Nanobody edits against a Thermoflavifilum Ap4A hydrolase

The target was diadenosine tetraphosphate (Ap4A) hydrolase from Thermoflavifilum: MCPFCKKKPEDYFAESQHFAAIYNLAPIVPGHSLVIPKQHVESLFDLPDEAFVEMMKFSKRIMKFLCDYFHTNAFDWAIQEKPPAGQSVAHLHLHLIPRYENDLPLPGDWYVQMVASEKQQIDVHMRARLSEEALQQMTERLKQAAAAYFTSN

The starting binder was a nanobody (VHH): QVQLVESGGGSVQAGGSLRLSCAASGRTSDLFFMAWFRQAPGKERENVAVIVFVPVMTYYAESVKGRFTISRDNAKNTVYLQMNSLKPEDTAVYYCAASEEPIVGRIKPSYVTYWGQGTQVTVSS

In silico complex, binder last:
Amino acid sequence: MCPFCKKKPEDYFAESQHFAAIYNLAPIVPGHSLVIPKQHVESLFDLPDEAFVEMMKFSKRIMKFLCDYFHTNAFDWAIQEKPPAGQSVAHLHLHLIPRYENDLPLPGDWYVQMVASEKQQIDVHMRARLSEEALQQMTERLKQAAAAYFTSN
Amino acid sequence: QVQLVESGGGSVQAGGSLRLSCAASGRTSDLFFMAWFRQAPGKERENVAVIVFVPVMTYYAESVKGRFTISRDNAKNTVYLQMNSLKPEDTAVYYCAASEEPIVGRIKPSYVTYWGQGTQVTVSS
């Protein structure tokens, strides 16, 4: 079963009509999050234009929130479509990666770290994964902060 | 409430090593980072090392890079500072610090929510 399809509303820190924001189980830096369709959609090309616009608007709002919450203005976005691009889970997901001074040895090293993170989404025995408790705690912190953020802004 | 108790301080000759420990108790689940600061007589309290928890990332002052290592034992809610190749300039009271504030990187004292009581480290020449 797809691990993203198992996600329930309590696992989201924010949502739109058709999309959810979740904290990454294997984040490469603090704030590394995913935007996913709530239903099982495998390819970006399977999204109708209206859903794609919703995804982009929602993701922009989430990225701004993450940047403000983590006190940065730098970030990377990536969709890895299909296994040749490094995708490990066949469920469309957009990576939202806040960036910080000296967070990685080189600015481009996020890609290597993200490829490793993708593999950890499906392998429950990988040591770089967050514990279920740590993931739940971070999700709840972000959910409360996002609710306050979007009410005020 | 979070309470921080430091231990492991003491006196050592230059070139030696010490390992500081900071045990956290209370409502520790909300902590975003823990850190070590130090304050030499007549000087401002300065950040020495930071460990951020989700995911684990570490940051160091330039003066201690390569010599000091911060680490965490999640099972015991304890953070360590391994101090190697100690110099007389490292002589200070070392303070454990913690906060729920989601700051990534080096930490100013103003972002700290909880302070320990401090432990003396003395490095003789």

The site combined the target's helical residues Y69, F70, M138 and R141, strand residue Y23, and several loops. With each chain numbered sequentially, not by an antibody scheme, the binder's CDR1 met target F70 and R141 through D30 and F32. In CDR2, V54, P55 and M57 spanned a surface running from target Y23 and L130 across V29 and P30 to D103. CDR3 reached target Y69, F70, H71, P30, Y100 and R141. All structures were computer models, and all effects on binding were predicted from them, not measured.

The first design, P102Y in CDR3, was predicted to impair binding severely. The proline had rested against target Y69 and F70, whereas the tyrosine variant could not be placed reliably. The larger ring may not have fitted, or the loop may have needed proline's rigidity. The start remained the running best.

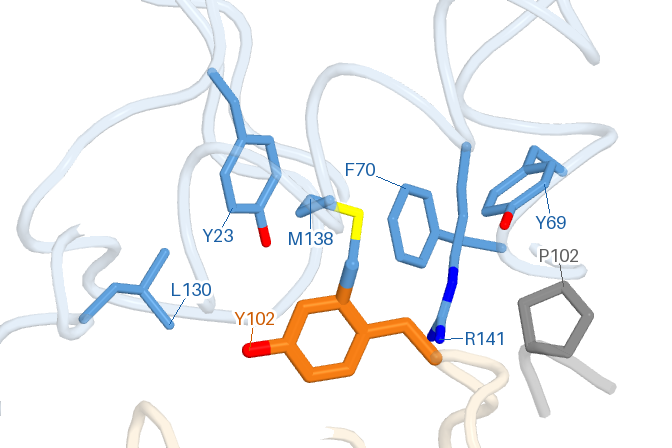
P102Y near target Y69, F70 and R141, with the old side chain gray, the new one orange and target residues blue. These views use one predicted model apiece and draw its polar contacts as dashes; the text goes by what most predictions agree on, which may be fewer bonds.

V54A in CDR2 raised computed binding and became the running best. Alanine kept the backbone hydrogen bond to target Y23 and the contact with L130, but gave up valine's packing against Y23 and M138. Binder F32 now reached M138, so the smaller side chain may have let its neighbours settle more comfortably.

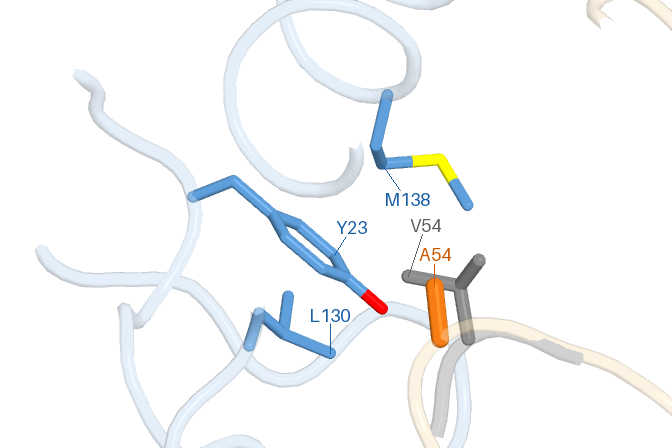
V54A beside target Y23, L130 and M138.

P102R brought a large predicted loss and was dropped. Arginine touched target Y69 and hydrogen-bonded to its backbone, but no longer covered F70. Binder F32 lost target M138 and R141, and binder E100 lost its backbone bond to R141, although binder S29 gained one. The new polar contacts apparently could not repay the disturbed packing.

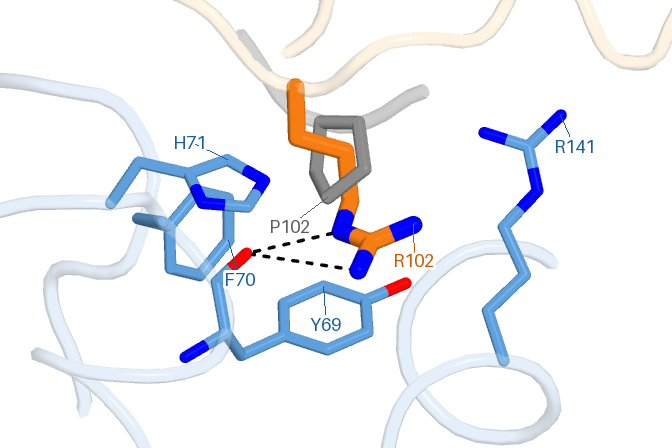
P102R with target Y69, F70, H71 and R141.

With F32L/M57I/P102L, computed binding fell sharply, and none of the edits was kept. Previously, F32 had lain against target P30, F70, M138 and R141, M57 against V29, P30 and D103, and P102 against Y69 and F70. Although the replacements were all hydrophobic, no dependable model of the complex emerged, and the blame could not be divided.

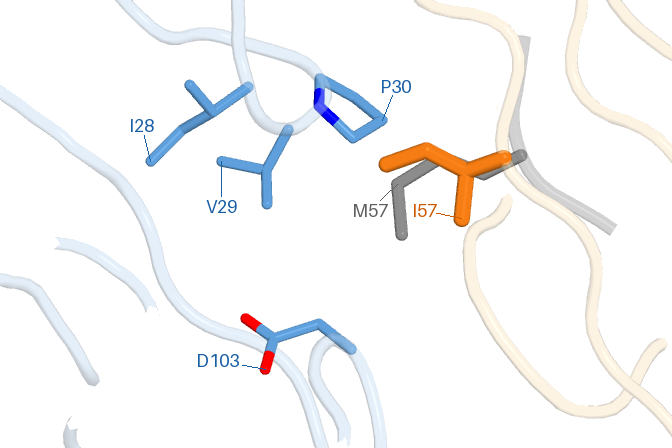
M57I near target I28, V29, P30 and D103.

A54V/E100D/P109D was predicted to be deleterious, so alanine stayed at 54. The restored valine regained its packing on target Y23 and M138, while binder F32 lost M138 and R141, consistent with competition for space near M138. In CDR3, D100 preserved the backbone bond to R141, and position 109 had no lasting contact before or after.

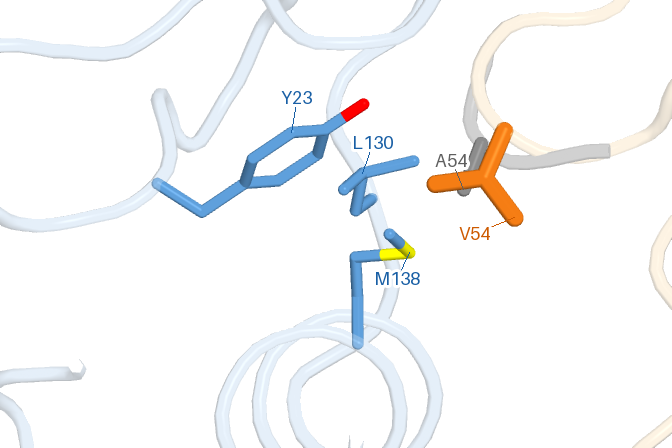
A54V beside target Y23, L130 and M138.

Y59W in CDR2 gave a predicted gain and joined V54A in the running best. Tyrosine had only grazed the target loop of E101, N102 and D103, and tryptophan made no persistent contact in this model. The contacts therefore did not explain the gain.

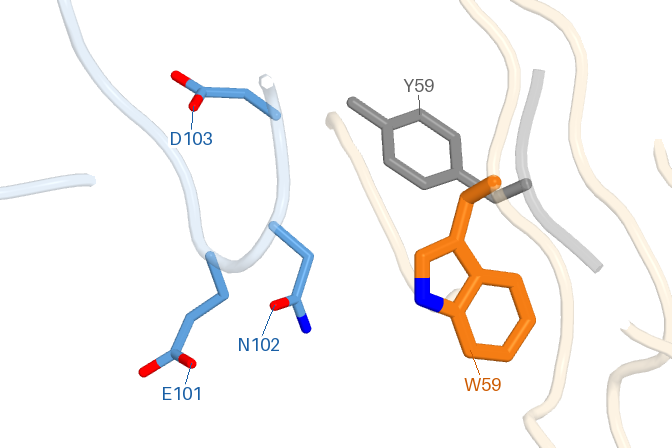
Y59W and target E101, N102 and D103.

E100D alone was predicted to be neutral and was not adopted. Both residues hydrogen-bonded to target R141 through their backbone, which probably made the length of the acidic side chain unimportant. This suggested that the earlier loss with A54V/E100D/P109D owed little to E100D.

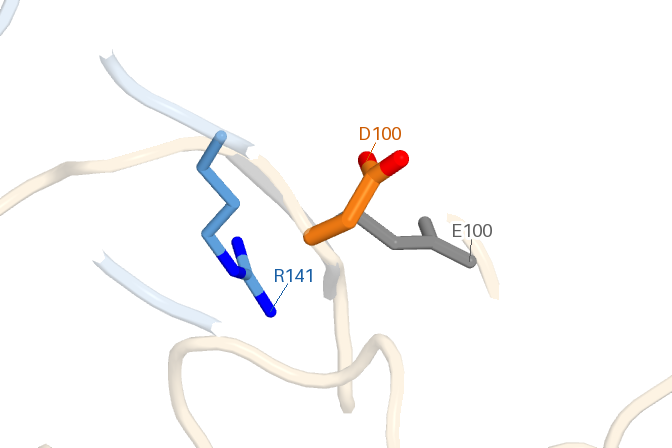
E100D next to target R141.

For D30N/F53W/P102I, the predicted effect was strongly negative, leaving the running best unchanged. N30 kept the backbone bond to target R141, and position 53 in CDR2 still had no stable partner. Isoleucine contacted target Y69 and F70 as proline had, yet binder F32 lost R141. Covering those aromatic rings may not be enough without proline's backbone constraint, though the accompanying edits left this uncertain.

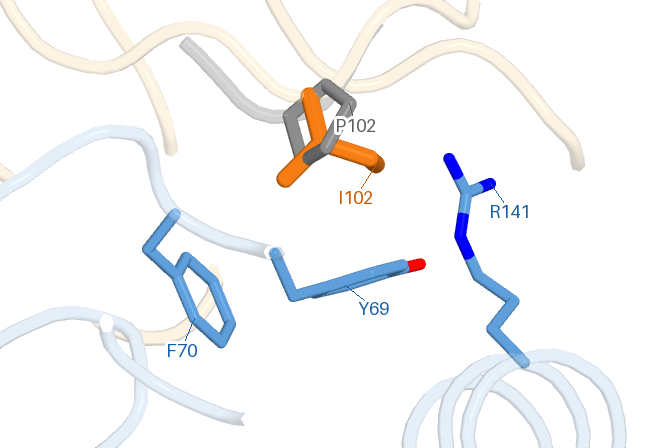
P102I with target Y69, F70 and R141.

Computed binding went far down with D30N/P102L/I103V, which was discarded. Position 30 lost its backbone bond and only brushed target Q137 and R141. L102 reached target Y69 but not F70, while V103 retained the contact with H71. Binder F32 again parted from R141, suggesting that the hold on the target's helices had loosened.

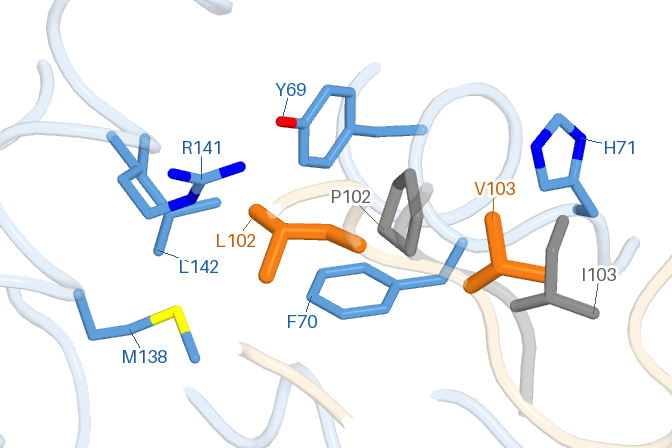
P102L/I103V near target Y69, F70, H71 and R141.

L31I/R106M/P109E was predicted to improve binding, and the whole set entered the running best. I31 in CDR1 came just within reach of target R141, while CDR3 positions 106 and 109 still made no sustained contact. The clearest change lay elsewhere: binder W59 now hydrogen-bonded to the backbone of target E101 and N102 and lay against N102, while binder M57 lost P30. The benefit may have been indirect, through loop shape or charge, and no single edit could be credited.

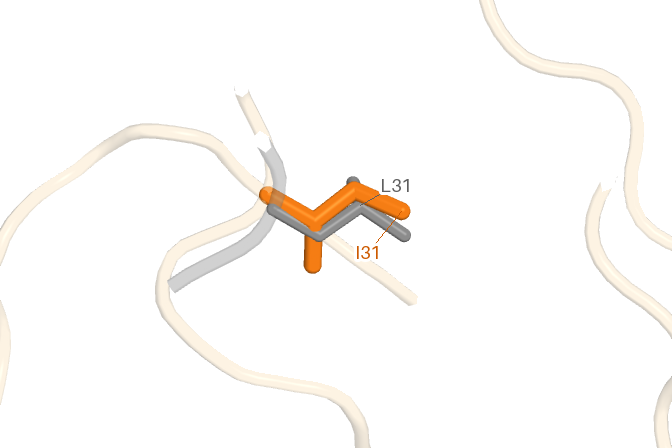
L31I, with no target residue close enough to be drawn.

F33T/W59Y/T113D produced a predicted loss and was set aside. Tyrosine at 59 lacked tryptophan's hydrogen bonds and merely skimmed target N102 and D103. Positions 33 in CDR1 and 113 in CDR3 had no firm contacts in either form, and binder F32 and M57 regained target P30. Losing the indole, which combines a broad surface with an NH donor, was a plausible cause, although it was not isolated here.

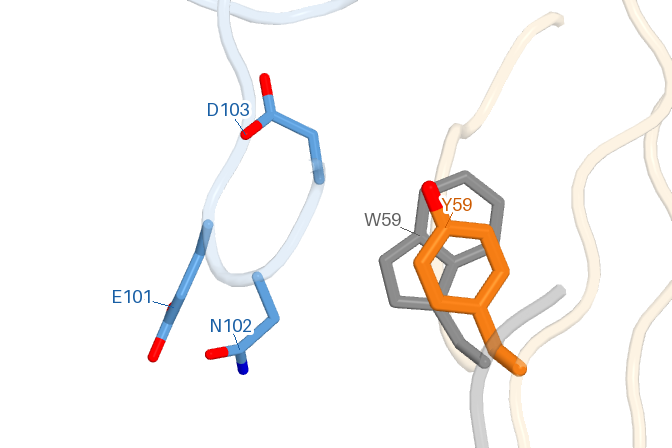
W59Y beside target E101, N102 and D103.

P102R, made this time on the updated running best, was predicted to be strongly deleterious. Proline's fit against target Y69 and F70 gave way to a complex too uncertain to interpret, and proline was retained.

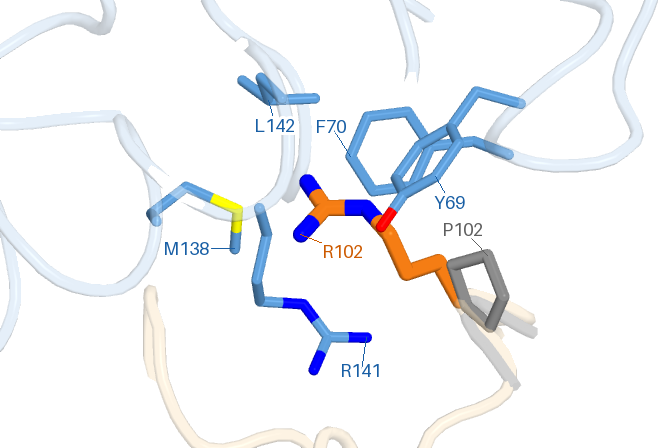
P102R laid onto the earlier design's pose, near target Y69, F70, M138 and R141.

S29T in CDR1 left computed binding about the same and was not carried forward. Serine had made glancing contact with target Q137, and threonine did so with Q137 and R141. At this edge of the interface, an extra methyl group seemed to matter little.

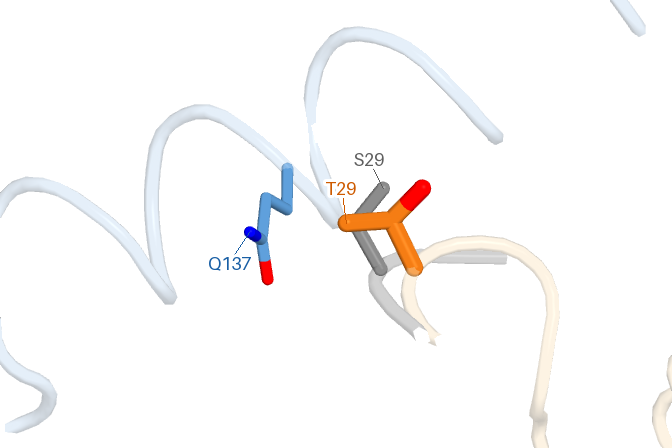
S29T next to target Q137.

A large predicted loss followed F53M/M57Y/P102Y, so the running best stood. Beforehand, F53 had lightly touched target M138, M57 had met V29 and D103, and P102 had met Y69 and F70. The variant gave no trustworthy placement for comparison. P102Y alone had behaved similarly, so little could be learned about the CDR2 edits.

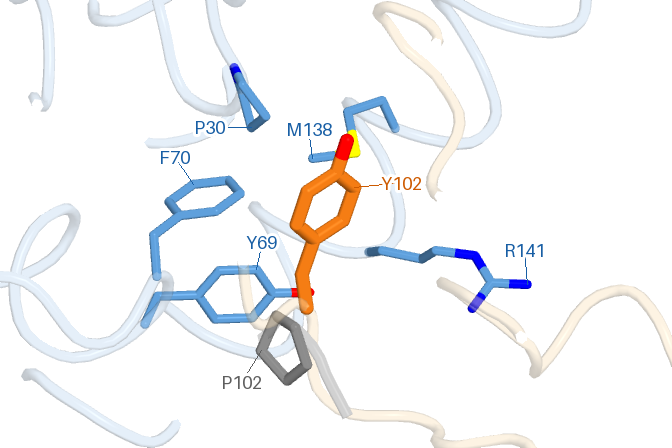
P102Y among target P30, Y69, F70, M138 and R141.

F32V was predicted to impair binding and was rejected. Valine still touched target R141 but lost F70, probably because it was too short to replace the aromatic ring. The backbone bond to R141 also moved from binder D30 to S29, suggesting a shift in CDR1.

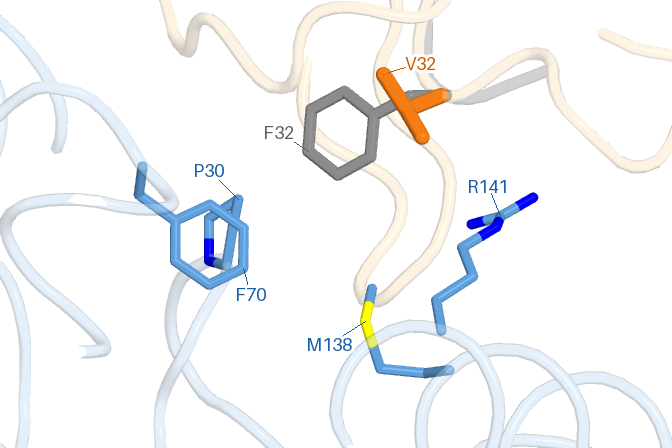
F32V with target P30, F70, M138 and R141.

The best design overall carried L31I/V54A/Y59W/R106M/P109E, with a confidently modelled interface and a large predicted gain over the start: QVQLVESGGGSVQAGGSLRLSCAASGRTSDIFFMAWFRQAPGKERENVAVIVFAPVMTWYAESVKGRFTISRDNAKNTVYLQMNSLKPEDTAVYYCAASEEPIVGMIKESYVTYWGQGTQVTVSS

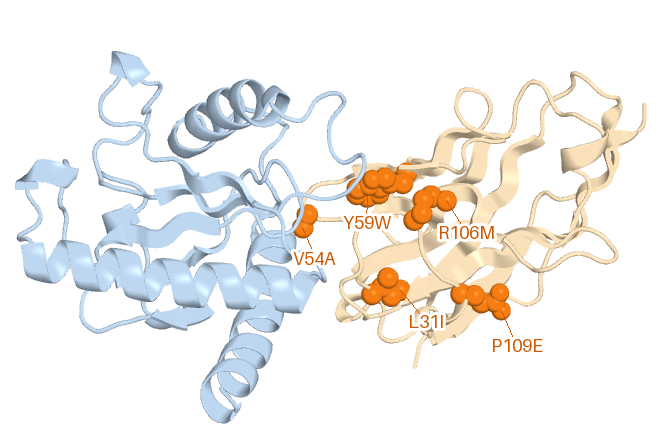
The final complex, with the target pale blue, the binder pale orange and side chains that differ from the start as orange spheres.

The predictions favored a binder with proline at 102 against target Y69 and F70, and phenylalanine at 32 against F70 and R141. Target R141 also bonded to the backbone at binder positions 30 and 100, and either acidic residue served at 100. In CDR2, they favored a small alanine at 54 beside target Y23 and L130, and tryptophan at 59, whose bonds to the E101 and N102 backbone appeared once L31I/R106M/P109E was present. Nonpolar binder residues completed the interface, though none was tested alone: P55 on target P27, V29 and P30, M57 on V29 and D103, I103 on H71, and V104 on P30 and Y100. The predictions argued against valine at 32 or 54 and, above all, against replacing P102, since every design that did so suffered a large predicted loss.